# Mutating a minibinder against elongation factor P

The target is elongation factor P.

Target sequence: MATHSTNEFRGGLKVMVDGDPCSIIDNEFVKPGKGQAFNRVKFRNLKTGRVLERTFKSGETLPAADVVEVEMQYLYNDGEFWHFMTSENYEQHAASKEAVAEAKQWLKEEALCMVTMWNGVPLSVEPPNFVELKITETEPGVRGDTATGGTKRAKLETGAVVRVPLFLNEGEIIKVDTRRGEYVSRAK

Starting binder sequence: QEAEKLIAGFAEKFELAQGIPDEELREKAFRVQEKLAREVFEDNEEAYQRVKKLAEEAYERSQ

Folding the sequences together gives this model.
Amino acid sequence: MATHSTNEFRGGLKVMVDGDPCSIIDNEFVKPGKGQAFNRVKFRNLKTGRVLERTFKSGETLPAADVVEVEMQYLYNDGEFWHFMTSENYEQHAASKEAVAEAKQWLKEEALCMVTMWNGVPLSVEPPNFVELKITETEPGVRGDTATGGTKRAKLETGAVVRVPLFLNEGEIIKVDTRRGEYVSRAK
Amino acid sequence: QEAEKLIAGFAEKFELAQGIPDEELREKAFRVQEKLAREVFEDNEEAYQRVKKLAEEAYERSQ
């Protein structure tokens, strides 16, 4: 089993902590005038998203976590799993409901997603930064309305709900920033 | 040999698809997998036809 010592701890390093895969956020090395050097390390638990902090004596080790990030195309869901395909070699992977929980509101077929794999299984899925989605439900548009600050709710074909300008109608395709959950523009 | 591995992979996906209870989701799964096989085997018609036959056989078992 591969391990990493404290001198290798850097942002982005994948390690096992308490049986969970974690990514190191920050590694603070402290060398007191007297006493042993130590590292204060912050991690993000990749299963829960929570941040934790631990202190290590210099030279201590943690097991490596078999975590990779792979670009994949979303294919379909089968009622239980969401299926993805790698762009390079056509391998297909089934992601659980938990793995797509944050992304599923944005997933349209053929979307290119970043998939975090742990031990060859999808752990989490990030949607594209921007998506173009059709409005399936919203109040009728107001013709000629140029009032600033006026918005309304719109439900998109994927189930996501975003606020949009009052002039938009059901059936229109819009560009959305998935990180902020915000309308950007009409799609061309 | 590379083609055989890919064909076996599609066969597995069609077997999985035939087990989907919802008819609309099942038909979509078959359609997506067959489209992918066409793309993967764009330059290998023999492999594509083998995959297509496997898909047809699995689909018939789901009826």

All structures and binding outcomes below are computational predictions, and none has been measured.

## Val32Tyr

Val32, in the binder's second helix, lay against the target's Leu75 and Tyr76. With tyrosine here, the binder was predicted to bind far more weakly than the starting design, which remained the template for further changes. The mutant could not be placed reliably on the target, probably because a large ring did not fit the space valine had filled.

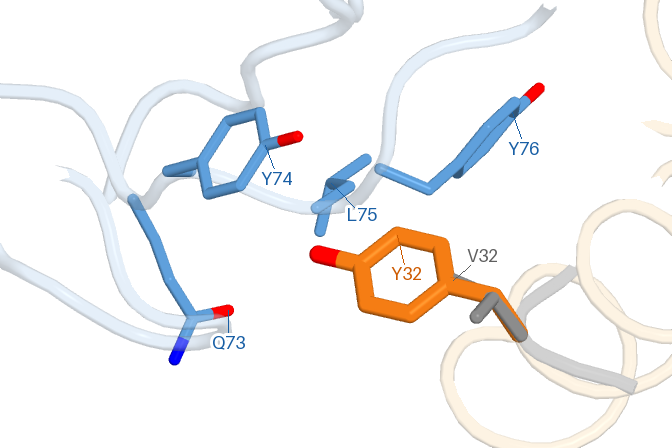
Val32Tyr overlaid on the earlier pose near target residues Gln73 to Tyr76, with the old side chain gray, the new one orange and the target blue. Throughout, dashed lines are the polar contacts of just the one model drawn; the text goes by what most predictions agree on, which may be fewer bonds.

## Ile20His

Ile20, in the loop between the binder's helices, rested against the target's Asp78. Histidine was predicted to weaken binding and was dropped. Its binding mode was uncertain, but a flat, polar ring may have been a poor substitute for isoleucine's branched hydrocarbon.

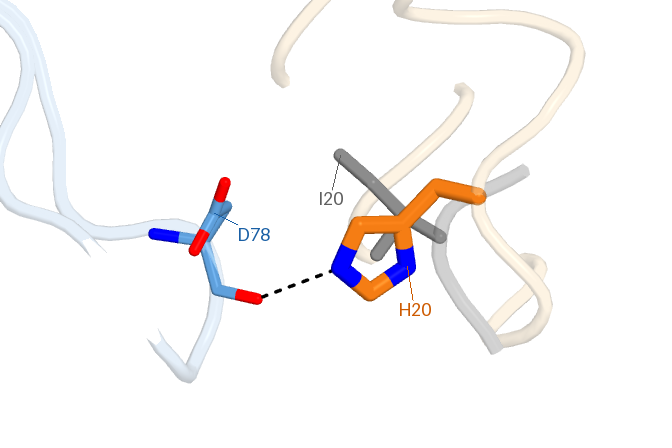
Ile20His beside the target's Asp78.

## Leu25Ser

Early in the second helix, the binder's Leu25 only grazed the target's Asn77, Asp78 and Gly79. The predicted effect of serine was negative, so leucine stayed. No dependable arrangement of the complex emerged. Serine may have been too short and polar to support this edge of the interface.

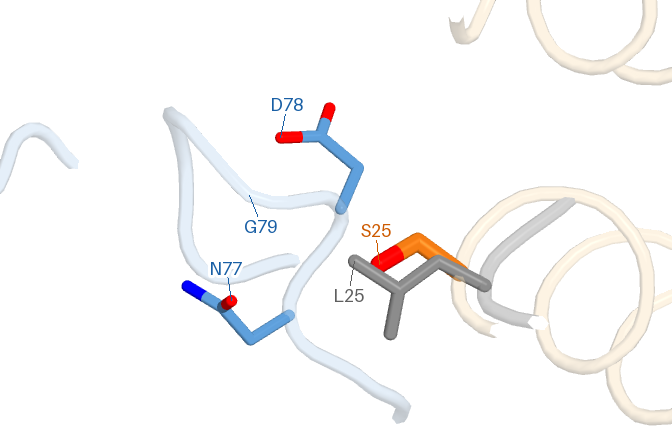
Leu25Ser with the target's Asn77, Asp78 and Gly79.

## Lys28Tyr

Lys28, also in the binder's second helix, leaned on the target's Tyr76 and Glu109 and formed a salt bridge with the latter. Tyrosine was predicted to destabilize the complex severely and was discarded. The mutant's position was unresolved, but a neutral, rigid ring cannot pair charges with glutamate, which likely contributed.

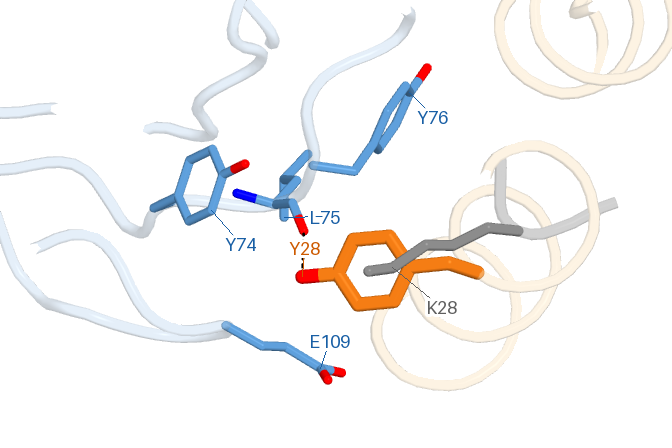
Lys28Tyr near the target's Tyr74, Leu75, Tyr76 and Glu109.

## Leu16Gln

Leu16, in the binder's first helix, had no consistent contact with the target. Glutamine was predicted to strengthen binding, and this mutant became the template. The new residue also lacked any lasting contact with the target, so the contacts did not explain the gain.

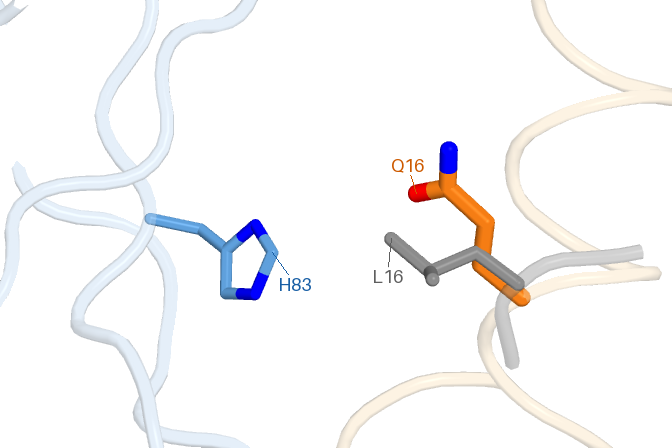
Leu16Gln with the target's His83.

## Lys28Tyr on the Gln16 template

In the new template, the binder's Lys28 still lay against the target's Glu109 and formed the salt bridge. Tyrosine was again predicted to be highly damaging, and lysine was retained. Once more the complex could not be modelled with confidence. The same result in both backgrounds suggested that lysine's charge or flexible shape mattered.

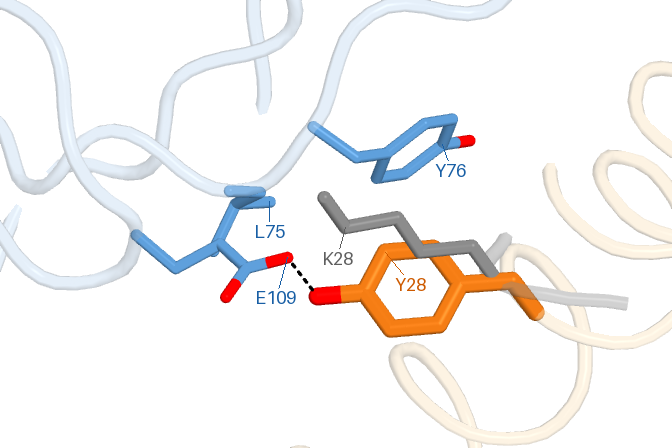
Lys28Tyr with the target's Leu75, Tyr76 and Glu109.

## Arg31Lys

The binder's Arg31, in the second helix, did not regularly reach the target. Lysine was predicted to be tolerated, with essentially no change, and the template kept arginine. Lysine made no persistent contact either, so exchanging one positive side chain for another presumably left the interface undisturbed.

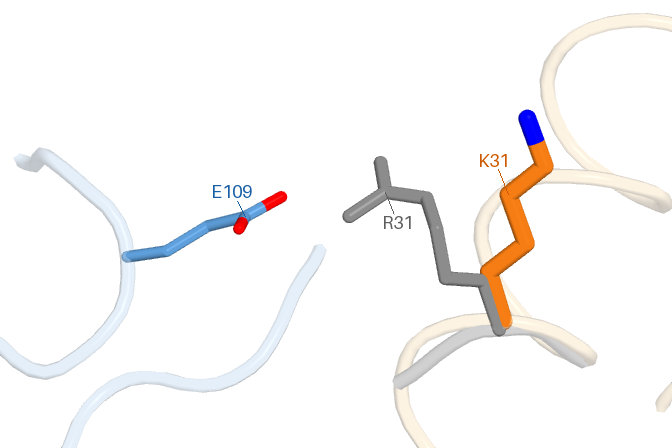
Arg31Lys with the target's Glu109.

## Gly9Gln

Gly9, in the binder's first helix, had no side chain and no sustained contact with the target. The glutamine mutant was predicted to bind more tightly and became the template, carrying Gln16 forward. Gln9 formed a hydrogen bond to the backbone of the target's Tyr90. This bond probably helped anchor the helix, and glutamine also favors helical structure more than glycine does.

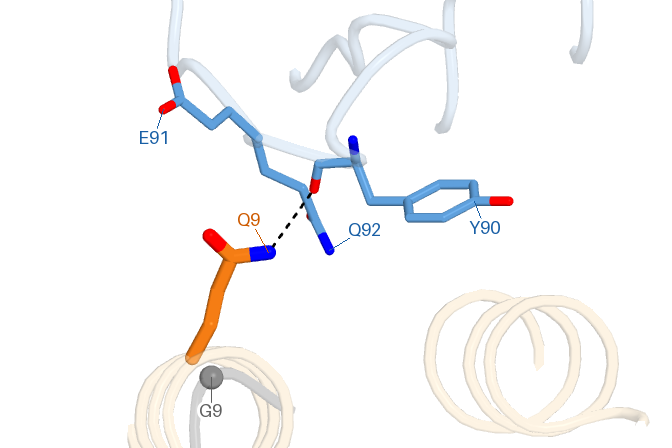
Gly9Gln beside the target's Tyr90, Glu91 and Gln92.

## Phe10Tyr

The next binder residue, Phe10, just brushed the target's Gln92. Adding a hydroxyl to make tyrosine had a strongly negative predicted effect, and the mutation was rejected.

Tyr10 hydrogen-bonded to the backbone of the target's Tyr90, and the binder's Lys5 gained a salt bridge with the target's Glu91. However, the binder's Leu6 and Lys28 lost contact with the target's Tyr90 and Tyr76, respectively. Accommodating the hydroxyl may have shifted the binder, at a cost the new polar bonds could not repay.

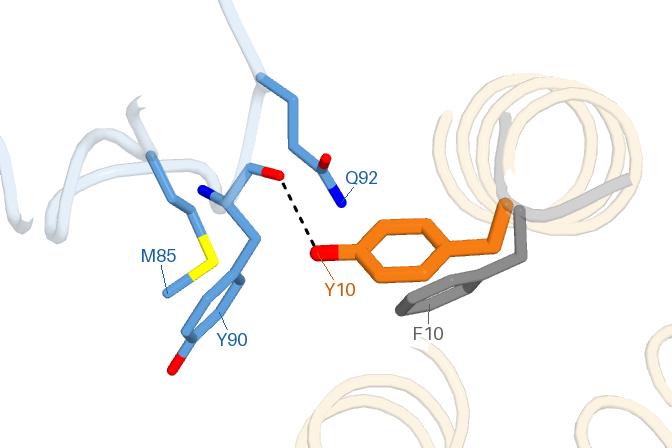
Phe10Tyr with the target's Met85, Tyr90 and Gln92.

## Ala29Asp

Ala29, in the binder's second helix, sat against the target's Tyr76. Aspartate was predicted to weaken binding greatly and was not kept. No trustworthy model of the complex resulted. Aspartate is larger than alanine, and burying its charge against an aromatic residue would probably have been costly.

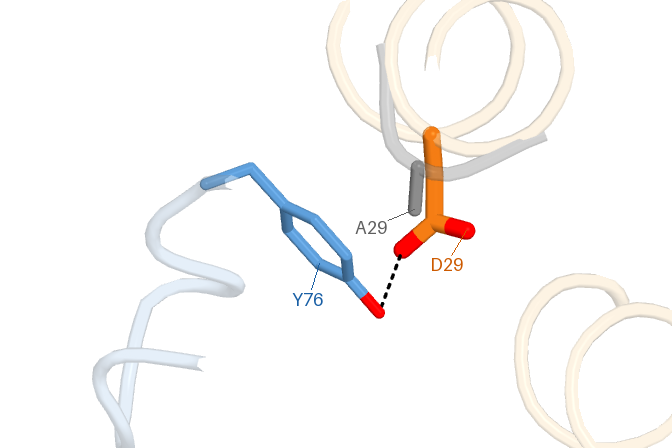
Ala29Asp next to the target's Tyr76.

## Ala29Trp

Tryptophan next replaced the same alanine facing the target's Tyr76. This mutant was predicted to bind much more weakly, leaving the template unchanged. Its placement was also uncertain. Although aromatic rings can stack, there was probably too little room for one here.

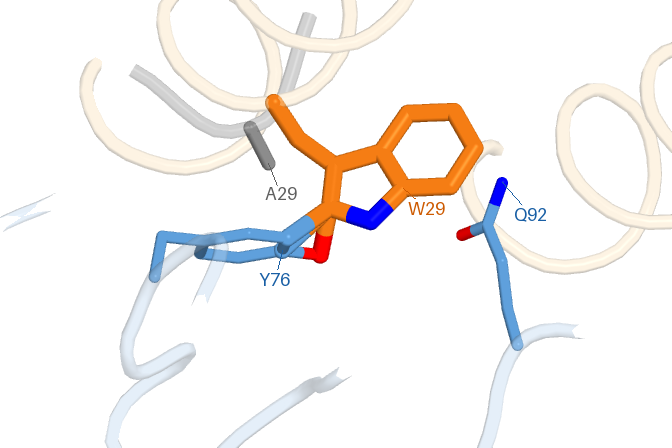
Ala29Trp with the target's Tyr76 and Gln92.

## Ala29Leu

Leucine offered a medium-sized, nonpolar replacement for the Ala29 methyl group beside the target's Tyr76. It was predicted to destabilize the complex sharply, so alanine remained.

Leu29 still touched Tyr76, but the binder's Lys28 lost its contact with that residue and its Gln33 lost a hydrogen bond to it. The binder's Ile20 also left the target's Asp78. Charged, aromatic and aliphatic replacements had all fared badly, which pointed to size: anything this much larger than alanine probably pushed the helix away.

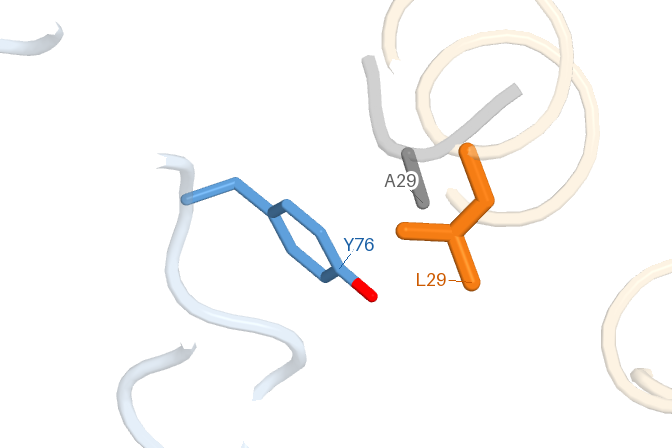
Ala29Leu beside the target's Tyr76.

## Phe10Leu

Leucine replaced the binder's Phe10, which lightly touched the target's Gln92. The predicted effect was neutral, and the template kept phenylalanine.

Leu10 skimmed Gln92 in the same way, although the binder's Leu6 and Leu36 lost contact with the target's Tyr90 and Leu75, respectively. A ring therefore seemed unnecessary here, and tyrosine's penalty more likely came from its hydroxyl. Because both mutants lost the Leu6 contact, that loss alone could not explain the penalty.

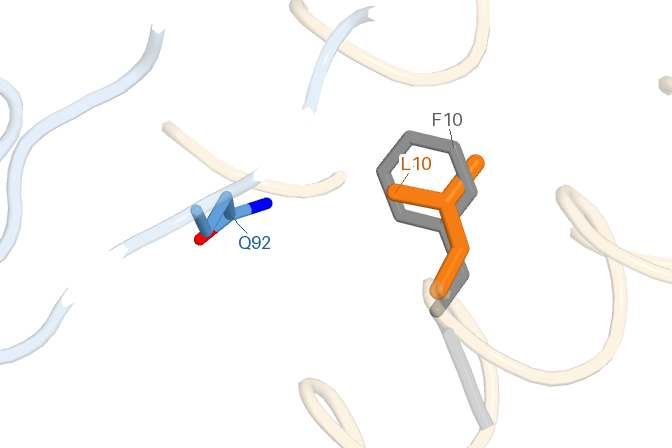
Phe10Leu with the target's Gln92.

## Leu25Val

By this stage the binder's Leu25 rested against the target's Asp78. Valine was predicted to be very damaging and was not adopted.

Val25 still reached Asp78, but the binder's Ile20 no longer did, and its Gln33 lost both its packing and its hydrogen bond with the target's Tyr76. Serine and valine are both shorter than leucine and less favorable in helices, so leucine's reach or helix preference may have held this region in position.

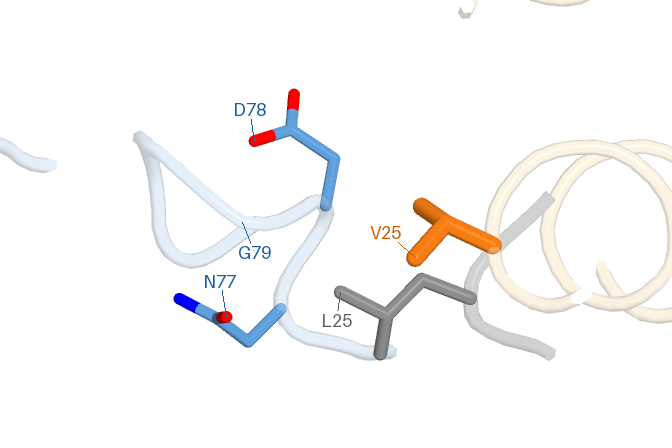
Leu25Val near the target's Asn77, Asp78 and Gly79.

## Val40Ile

Val40, late in the binder's second helix, lay against the target's Tyr90. Isoleucine was predicted to be advantageous, and the mutant became the template.

Ile40 kept the Tyr90 contact, while the binder's Lys5 gained a salt bridge with the target's Glu91 and its Gln9 settled against that glutamate. The extra carbon probably improved the fit against Tyr90 and helped seat the first helix. The salt bridge was no guarantee by itself, having also appeared with Phe10Tyr.

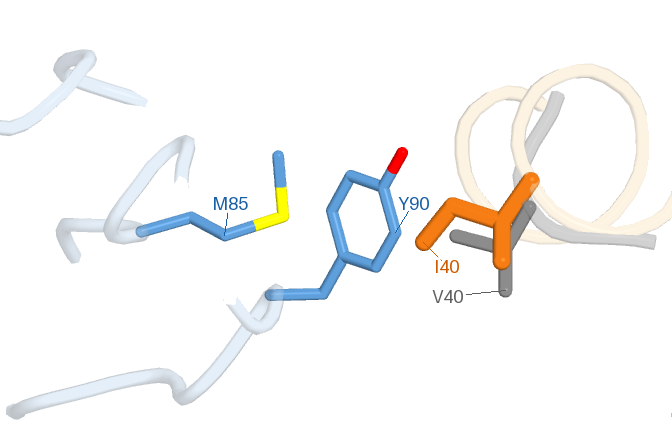
Val40Ile with the target's Met85 and Tyr90.

## What the predictions favor for this target

The best design overall was Gly9Gln/Leu16Gln/Val40Ile. It had a confidently modelled interface and was predicted to bind far more tightly than the starting design.

Final binder sequence: QEAEKLIAQFAEKFEQAQGIPDEELREKAFRVQEKLAREIFEDNEEAYQRVKKLAEEAYERSQ

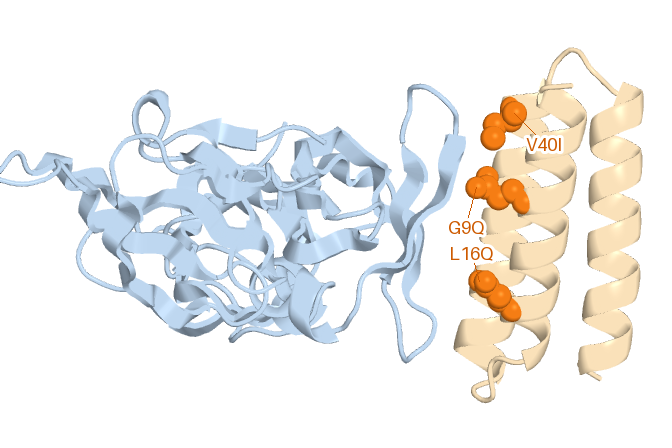
The final complex, with the target pale blue, the binder pale orange and the Gly9Gln/Leu16Gln/Val40Ile side chains as orange spheres.

The predictions favored small binder residues against the target's Tyr76: alanine at 29 and valine at 32, alongside Gln33, which hydrogen-bonded to the target's Tyr76 and Gln92. Longer aliphatic side chains suited the flanks, with Ile20 and Leu25 against the target's Asp78, and Leu6 and Ile40 against its Tyr90. Between them, the binder's Leu36 covered the target's Leu75 and Met85.

Polar contacts completed the modelled interface. The binder's Lys5, Lys28 and Lys35 paired with the target's Glu91, Glu109 and Glu110, respectively, although only Lys28 was tested by mutation. The binder's Gln9 hydrogen-bonded to the backbone of the target's Tyr90 and Gln92, and its Lys13 lay against Gln92. Glutamine was also favored at binder position 16, for reasons that remained unclear.

The predictions argued against enlarging the binder's Ala29 or Val32, shortening Leu25, and placing histidine at 20 or tyrosine at 10 or 28.